Sequence variants of a minibinder against a parvulin-like PPIase

The target was a parvulin-like peptidyl-prolyl isomerase (PPIase). Its site was mostly helical, with acidic and basic side chains set among aromatic and aliphatic patches. All structures and outcomes below were computed predictions, untested by experiment.

Target sequence: MNAIRVNDVEIGAAKIAEEMQYHPAPSAAEAQRAAAEALVVRELLRQEARAQGFGDGDEATEDLLEAAVATPEPDDASCRRYYEANRKRFRSPDLVEVQHILVAAAPDEVEERARAKAKAEELARRVMADPAAFAALAREHSACPSKENGGRLGQIGRGSLVPELETYIFAMKAGETCPVPVASRYGWHVVRVIERADGRELPFESVRETIADYLTEASWRRAVSQYISLLAGRAAIQGIALRAAHTPLVQ

Starting binder, 65 residues: MELRFTEKDWEELKFILEELENPFLLFFVATFYFSGNMSDVDILLLRRLLKRFRKRYKKWLKERQ

In silico complex, binder last:
Amino acid sequence: MNAIRVNDVEIGAAKIAEEMQYHPAPSAAEAQRAAAEALVVRELLRQEARAQGFGDGDEATEDLLEAAVATPEPDDASCRRYYEANRKRFRSPDLVEVQHILVAAAPDEVEERARAKAKAEELARRVMADPAAFAALAREHSACPSKENGGRLGQIGRGSLVPELETYIFAMKAGETCPVPVASRYGWHVVRVIERADGRELPFESVRETIADYLTEASWRRAVSQYISLLAGRAAIQGIALRAAHTPLVQ
Amino acid sequence: MELRFTEKDWEELKFILEELENPFLLFFVATFYFSGNMSDVDILLLRRLLKRFRKRYKKWLKERQ
């Protein structure tokens, strides 16, 4: 690997090798380049922070960026444009109140999983015949700590569970037990929806601040990347070519 | 000396954003945190957000008293 320098500072091969653990890649060469680029960027920021009098401490880069990067608050029109372009994301969540019984089985134990499935199918039949027994059956048979509360998981939004379980739960009606157990890496789940509340569209005014926060932070990230590109253009960088003038390490 | 954003820092940021009902920021930053390959820019963003939202959360708590 070529010797890498940022102005008068060499970035050592040992540092690059150590940094590689944070840059997974299809090949060692790609990981090494990613690690080297990250260390170059880090050194660019360190040198500039020092040059501007922010010192060498852990917060020096943050102080530099706070001083050098301005992100004006987004105006109302920008927030409205984002809202209108993304209306499906501005809904109150669909919420369900759920109970489950977990019959545990390791994912690669074929016979254990088959026995657990058969047991979960029997429990599902029992709950379907007598939903009031769910809590007692959870306390007796479930491998999940929720058994102490009758198998109740509380109110669950989308994205809280593994996709397979979520698909079933959010298609079920209040009071319904899934007629088949649902698989996960933990085993088999007997699932019942106690109640549900479907989401509705949130008005712009109720989400305006959330949109403004997002736009501000997305703009800040872009501005920092642009600032790093400017620093890279001013510096004498040897042994590596950073990516073009856009933003050397925007991933 | 080293730029860091720990699991403890993540749990705090996640908690604050959930309490303030800001799922868009939470989703945005989760894509960086769970990428398995955070850049220094991503770490700087997360640290900035944690500082800013600690302040906002403390203010929010006082207003609810």

The binder met the site mainly through its second and third helices, which lay against target Glu209 to Arg221 and reached target Arg42, Glu62 and Phe90. Each mutant was built from and compared with the template, the best design up to that point. Residues belong to the binder unless marked as the target's.

(1) R48E, in helix 3, was strongly disfavored by the calculation. Arg48 had formed a salt bridge with target Glu217 and rested against target Trp220, whereas the mutant could not be placed reliably. Reversing the charge probably turned attraction to that glutamate into repulsion.

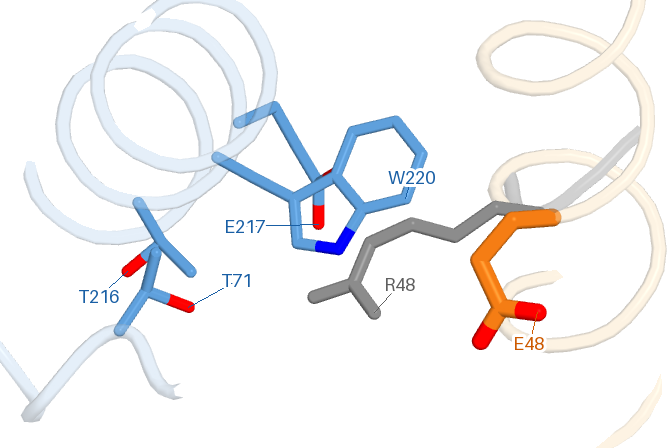
R48E overlaid on the template's pose, with the old side chain gray, the new one orange, and target Thr71, Thr216, Glu217 and Trp220 blue. Here and below, any dashes link polar atoms that lie close in one sampled model; some don't hold up in repeat predictions, and the text doesn't count them.

(2) L25Y+K51L scored far below the template. In helix 2, Leu25 had leaned on target Glu217, but Tyr25 found no lasting partner. In helix 3, Leu51 only grazed target Glu62, with which Lys51 had formed a salt bridge. Asn22 also lost its hold on target Thr210 and Asp213, and new contacts near the binder's N-terminus evidently did not compensate. Either edit could have been responsible.

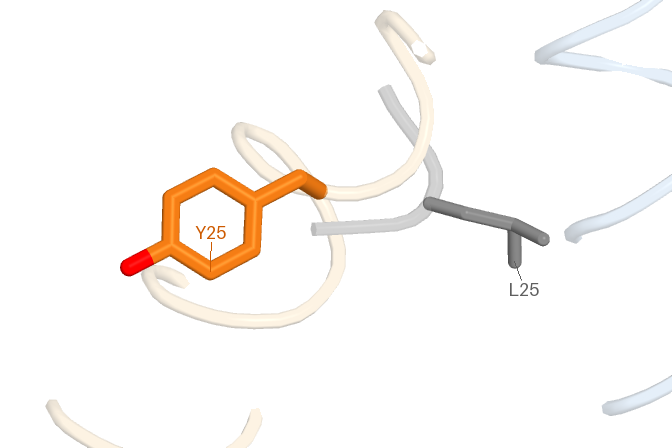
L25Y with the earlier binder overlaid on the new pose and no target residue near enough to draw.

(3) S39H left the modelled interface about as good as before. Ser39, in the loop before helix 3, had brushed target Leu249, while the larger histidine lay against target Pro248. This peripheral contact appeared to add little, and the edit was not kept.

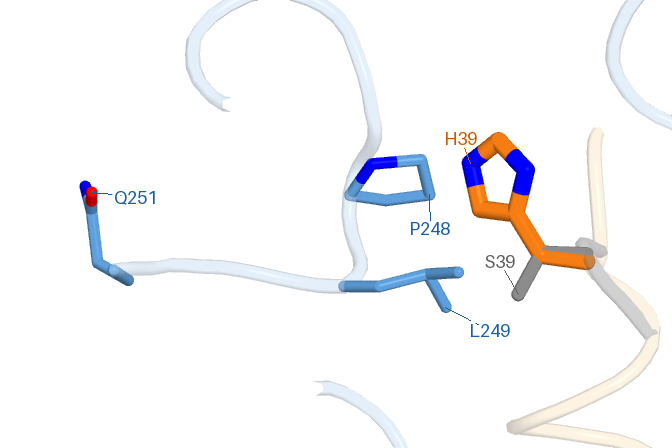
S39H beside target Pro248, Leu249 and Gln251.

(4) F32S+R47G was predicted to be highly damaging. Ser32 in helix 2 replaced aromatic packing against target Arg221 with a hydrogen bond, and Gly47 in helix 3 gave up both packing and a salt bridge with target Glu62. Either loss, or glycine's tendency to loosen helices, may have outweighed a new salt bridge from Arg52 to target Asp213.

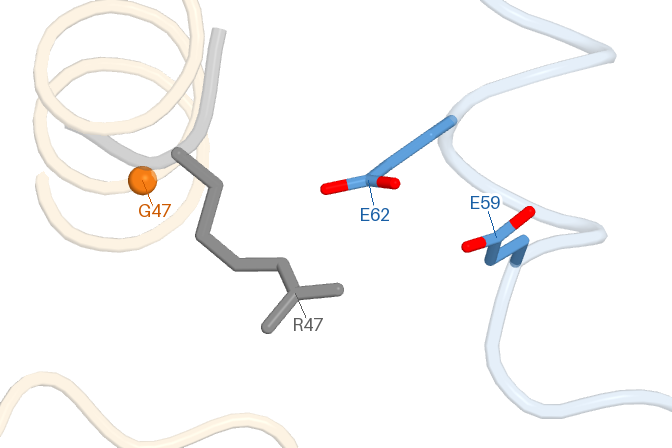
R47G near target Glu59 and Glu62.

(5) With F24Y+N37L, the modelled interface deteriorated. Tyr24 in helix 2 kept the phenylalanine's contacts with target Phe90 and Thr210 but lost target Arg89. Loop residue 37 touched target Pro24 both before and after. The added hydroxyl may have suited the largely nonpolar patch poorly, although neither edit was tested alone.

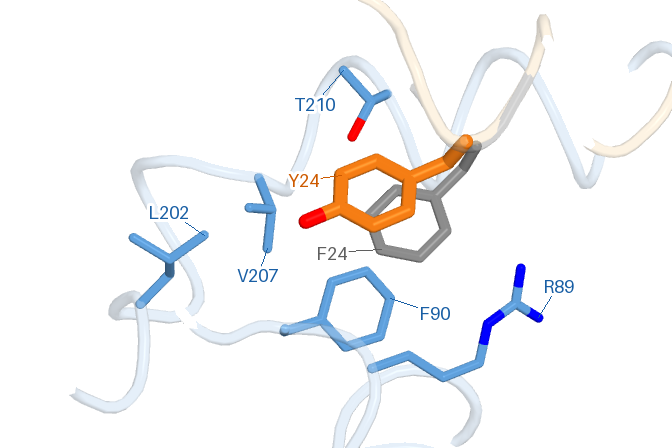
F24Y among target Arg89, Phe90, Leu202, Val207 and Thr210.

(6) L44H+L45Y was predicted to destabilize the complex severely. In helix 3, Leu44 had sat against target Thr61 and Leu65, and Leu45 against target Glu217 and Trp220. No dependable arrangement emerged for the mutant, suggesting that at least one position could not accommodate a more polar, rigid ring.

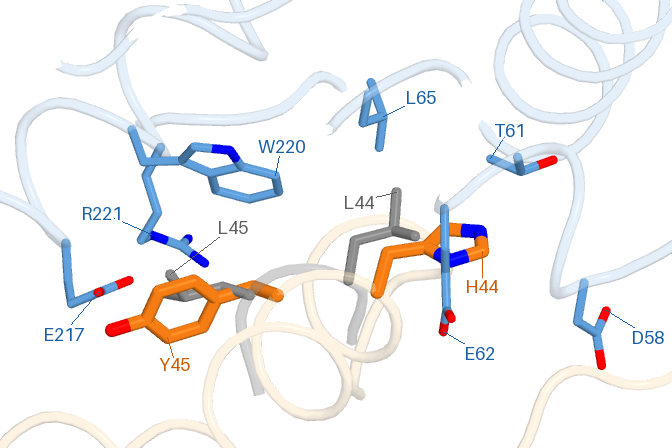
L44H+L45Y with target residues including Thr61, Leu65, Glu217 and Trp220.

(7) N37S was predicted to be tolerated, without advantage, and was not carried forward. Serine preserved the loop's contact with target Pro24, so a smaller polar residue seemed sufficient. Elsewhere, Phe24 picked up target Tyr82 and Tyr214 with no evident benefit.

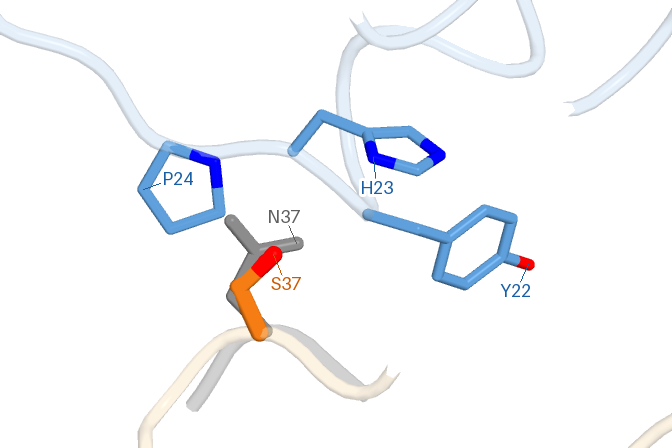
N37S next to target Tyr22, His23 and Pro24.

(8) R48H scored below the template. Histidine still lay against target Trp220, but offered target Glu217 a hydrogen bond in place of a salt bridge. Being shorter and mostly uncharged, it was probably a poorer partner for the carboxylate. Added contacts from Leu44 to target Trp220 and from Arg52 to target Asp213 did not make up the difference.

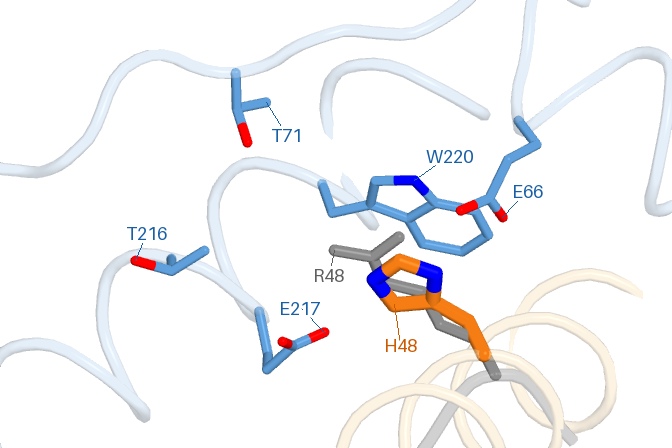
R48H with target Glu66, Thr71, Thr216, Glu217 and Trp220.

(9) For F24V+R48E, the calculation was heavily unfavorable. The binder had no trustworthy placement, leaving no basis for comparing contacts at either position. R48E alone had done the same, so little could be learned about valine at position 24.

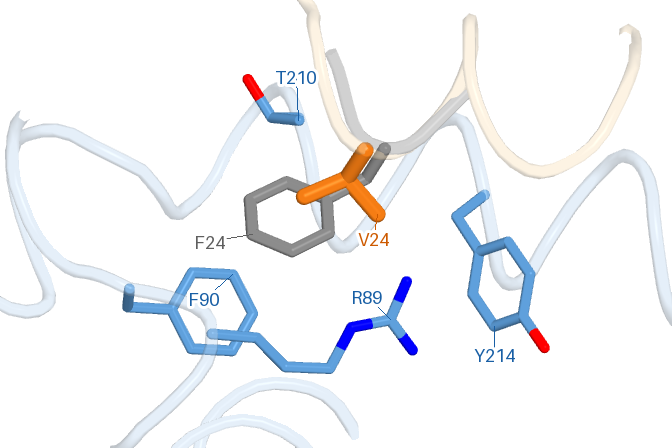
F24V overlaid on the template's pose, near target Arg89, Phe90, Thr210 and Tyr214.

(10) F28Y was favored by the calculation and became the template. The ring in helix 2 stayed against target Tyr214 and Ala218 but no longer contacted target Glu217, while Glu2 came near the like-charged target Glu19. These contacts did not explain the gain, though a hydroxyl might suit the charged surroundings of this patch.

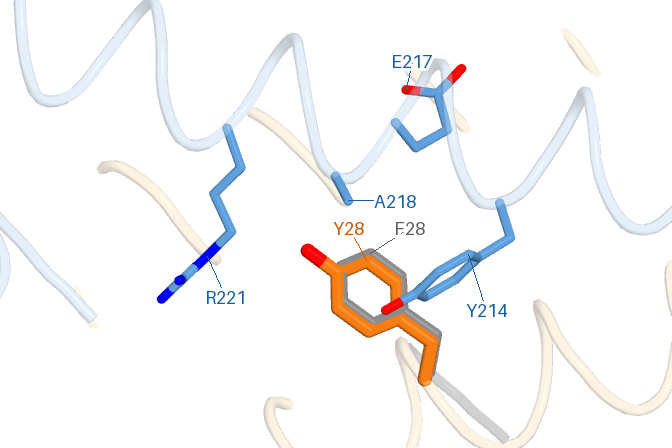
F28Y facing target Tyr214, Glu217, Ala218 and Arg221.

(11) M1Y+R48K was predicted to be damaging. The N-terminal residue shifted from target Asp58 to target Gly57, and Lys48 retained both the salt bridge to target Glu217 and the contact with target Trp220. The contacts gave no clear cause. Arginine's flat guanidinium may fit these two partners better than an amine, but an effect of Tyr1 could not be excluded.

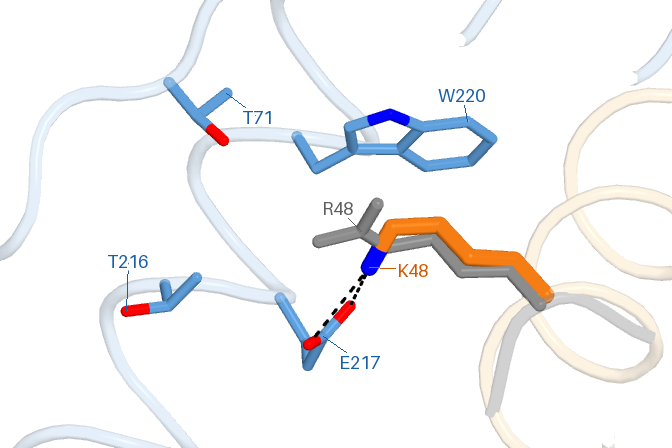
R48K alongside target Thr71, Thr216, Glu217 and Trp220.

(12) With F27D+D40M, the modelled interface improved, and both edits were carried forward. Position 27 in helix 2 had no persistent target contact before or after. In helix 3, Met40 exchanged a salt bridge with target Arg42 for packing against target Ala38, Val41 and Arg42. Leu3 also gained target Asp58 and Thr61, the latter lost by Leu44. Covering a nonpolar patch with flexible methionine was a plausible cause, but the edits were not separated.

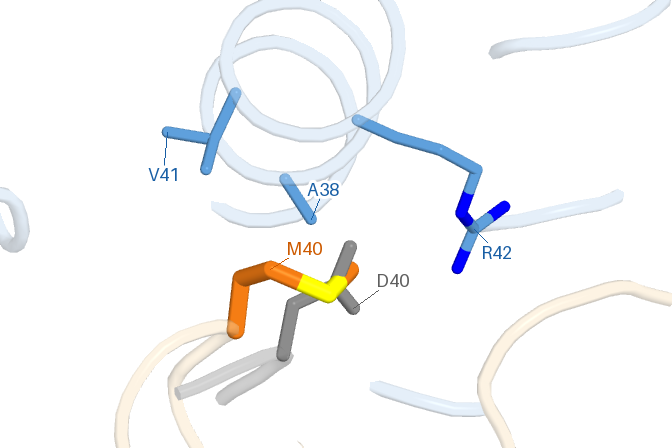
D40M beside target Ala38, Val41 and Arg42.

(13) D42Y+K51H was predicted to destabilize the complex. Both helix 3 edits removed salt bridges: Tyr42 merely skimmed target Arg221, and His51 no longer held target Glu62. The hydrogen bond from Asn22 to target Asp213 also disappeared. Lost charge pairing probably outweighed gains elsewhere, including a salt bridge from Arg52 to target Asp213.

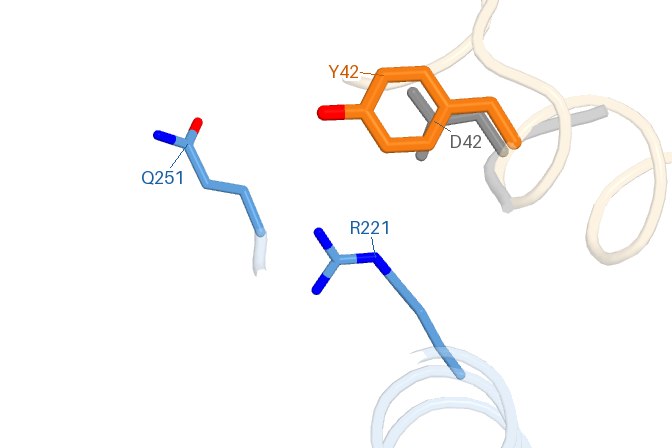
D42Y near target Arg221 and Gln251.

(14) F24I+L49V scored above the template and replaced it. Ile24 kept contact with target Tyr82, Phe90, Thr210 and Tyr214 but released target Arg89, which now formed a salt bridge with Asp27. Val49 in helix 3 touched target Glu217 as leucine had, while Val41 gained target Arg221 and Phe53 regained target Asp213. The smaller isoleucine may have left room for the new charge pair, although the share of each edit remained unknown.

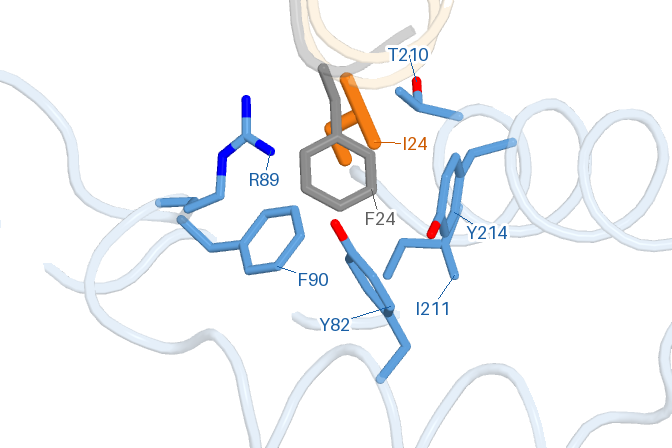
F24I among target Tyr82, Arg89, Phe90, Thr210, Ile211 and Tyr214.

(15) E21I+V41I scored about level with the template and was set aside. Loop residue 21 remained at the fringe of target Thr210. In helix 3, Ile41 extended valine's contact with target Arg221 to target Ser225 and Ile228, but the broader packing brought the pair no net gain.

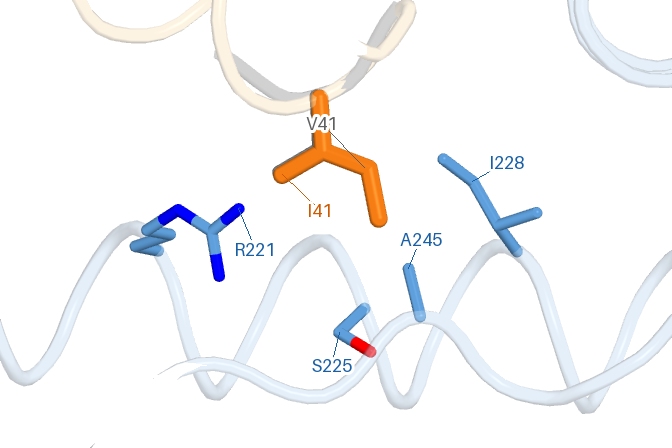
V41I with target Arg221, Ser225, Ile228 and Ala245.

(16) L3K+P23V was neutral in the calculation, leaving the template unchanged. Lys3, in the N-terminal loop, kept target Asp58 but lost target Thr61, and residue 23 in helix 2 still scarcely reached target Arg89. Glu2 met target Arg42 but also approached the like-charged target Asp58, so small effects may have cancelled.

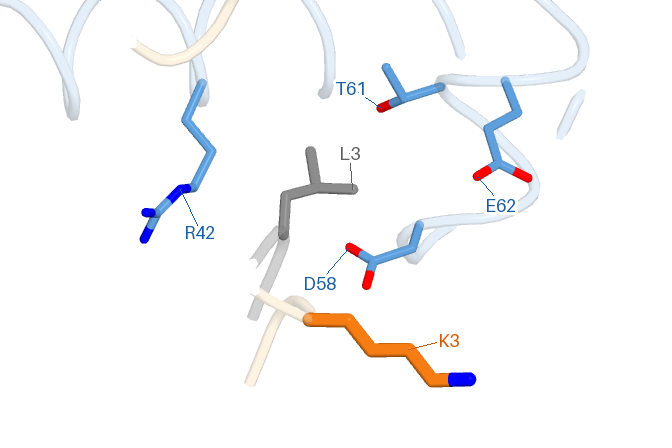
L3K near target Arg42, Asp58, Thr61 and Glu62.

(17) N22H was predicted to be tolerated but no better, and was not kept. Histidine reproduced this loop residue's contact with target Thr210 and its hydrogen bond to target Asp213, adding some packing against the latter. Either hydrogen-bond donor apparently served.

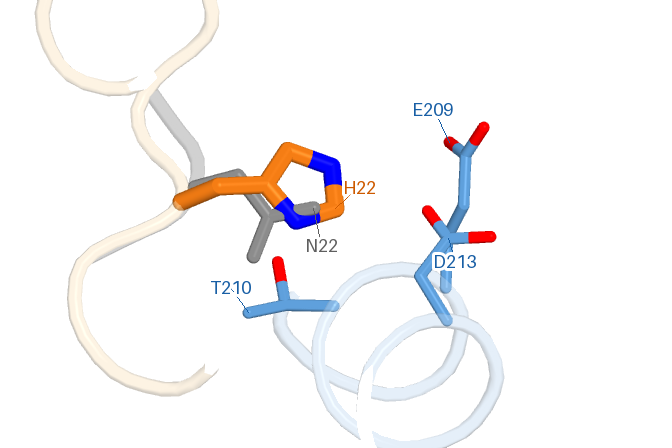
N22H next to target Glu209, Thr210 and Asp213.

The best design was mutant 14, which carried F24I+F27D+F28Y+D40M+L49V relative to the start. It scored far above the starting binder, and its interface was predicted with confidence.

Final binder: MELRFTEKDWEELKFILEELENPILLDYVATFYFSGNMSMVDILLLRRVLKRFRKRYKKWLKERQ

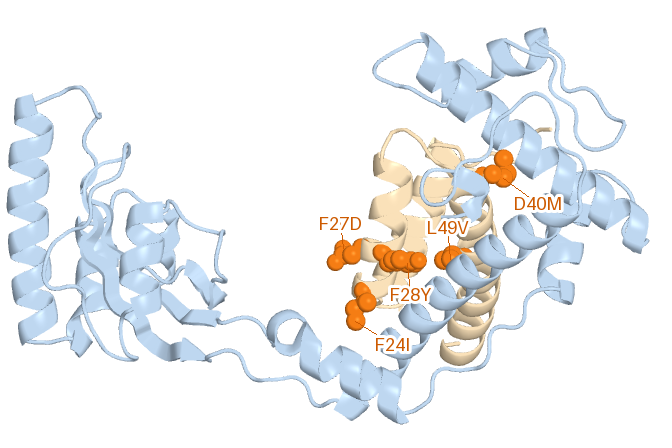
The final complex, with the target pale blue, the binder pale orange and side chains that differ from the start as orange spheres.

Overall, the predictions favored nonpolar packing bordered by complementary charges. Helix 3 presented basic residues to the target's acids: Arg47 and Lys51 to target Glu62, Arg48 and Arg52 to target Glu217, and Arg56 to target Glu209 and Asp213. The evidence was clearest for arginine at position 48. Conversely, Asp27 and Asp42 paired with target Arg89 and Arg221, respectively.

For packing, the favored design placed a branched aliphatic residue at 24 among the target's aromatics, tyrosine at 28 against target Tyr214 and Ala218, phenylalanine at 32 against target Arg221, and methionine at 40 against target Val41 and Arg42. Positions 25, 44, 45 and 49 stayed aliphatic, and position 22 held a hydrogen-bond donor. Positions 3, 21, 23, 37, 39 and 41 showed some latitude. The predictions argued against reversing or removing the charge at 48 and, from paired edits only, against removing the salt bridges at 42, 47 and 51, shrinking Phe32, or placing polar rings at 24, 25, 44 and 45.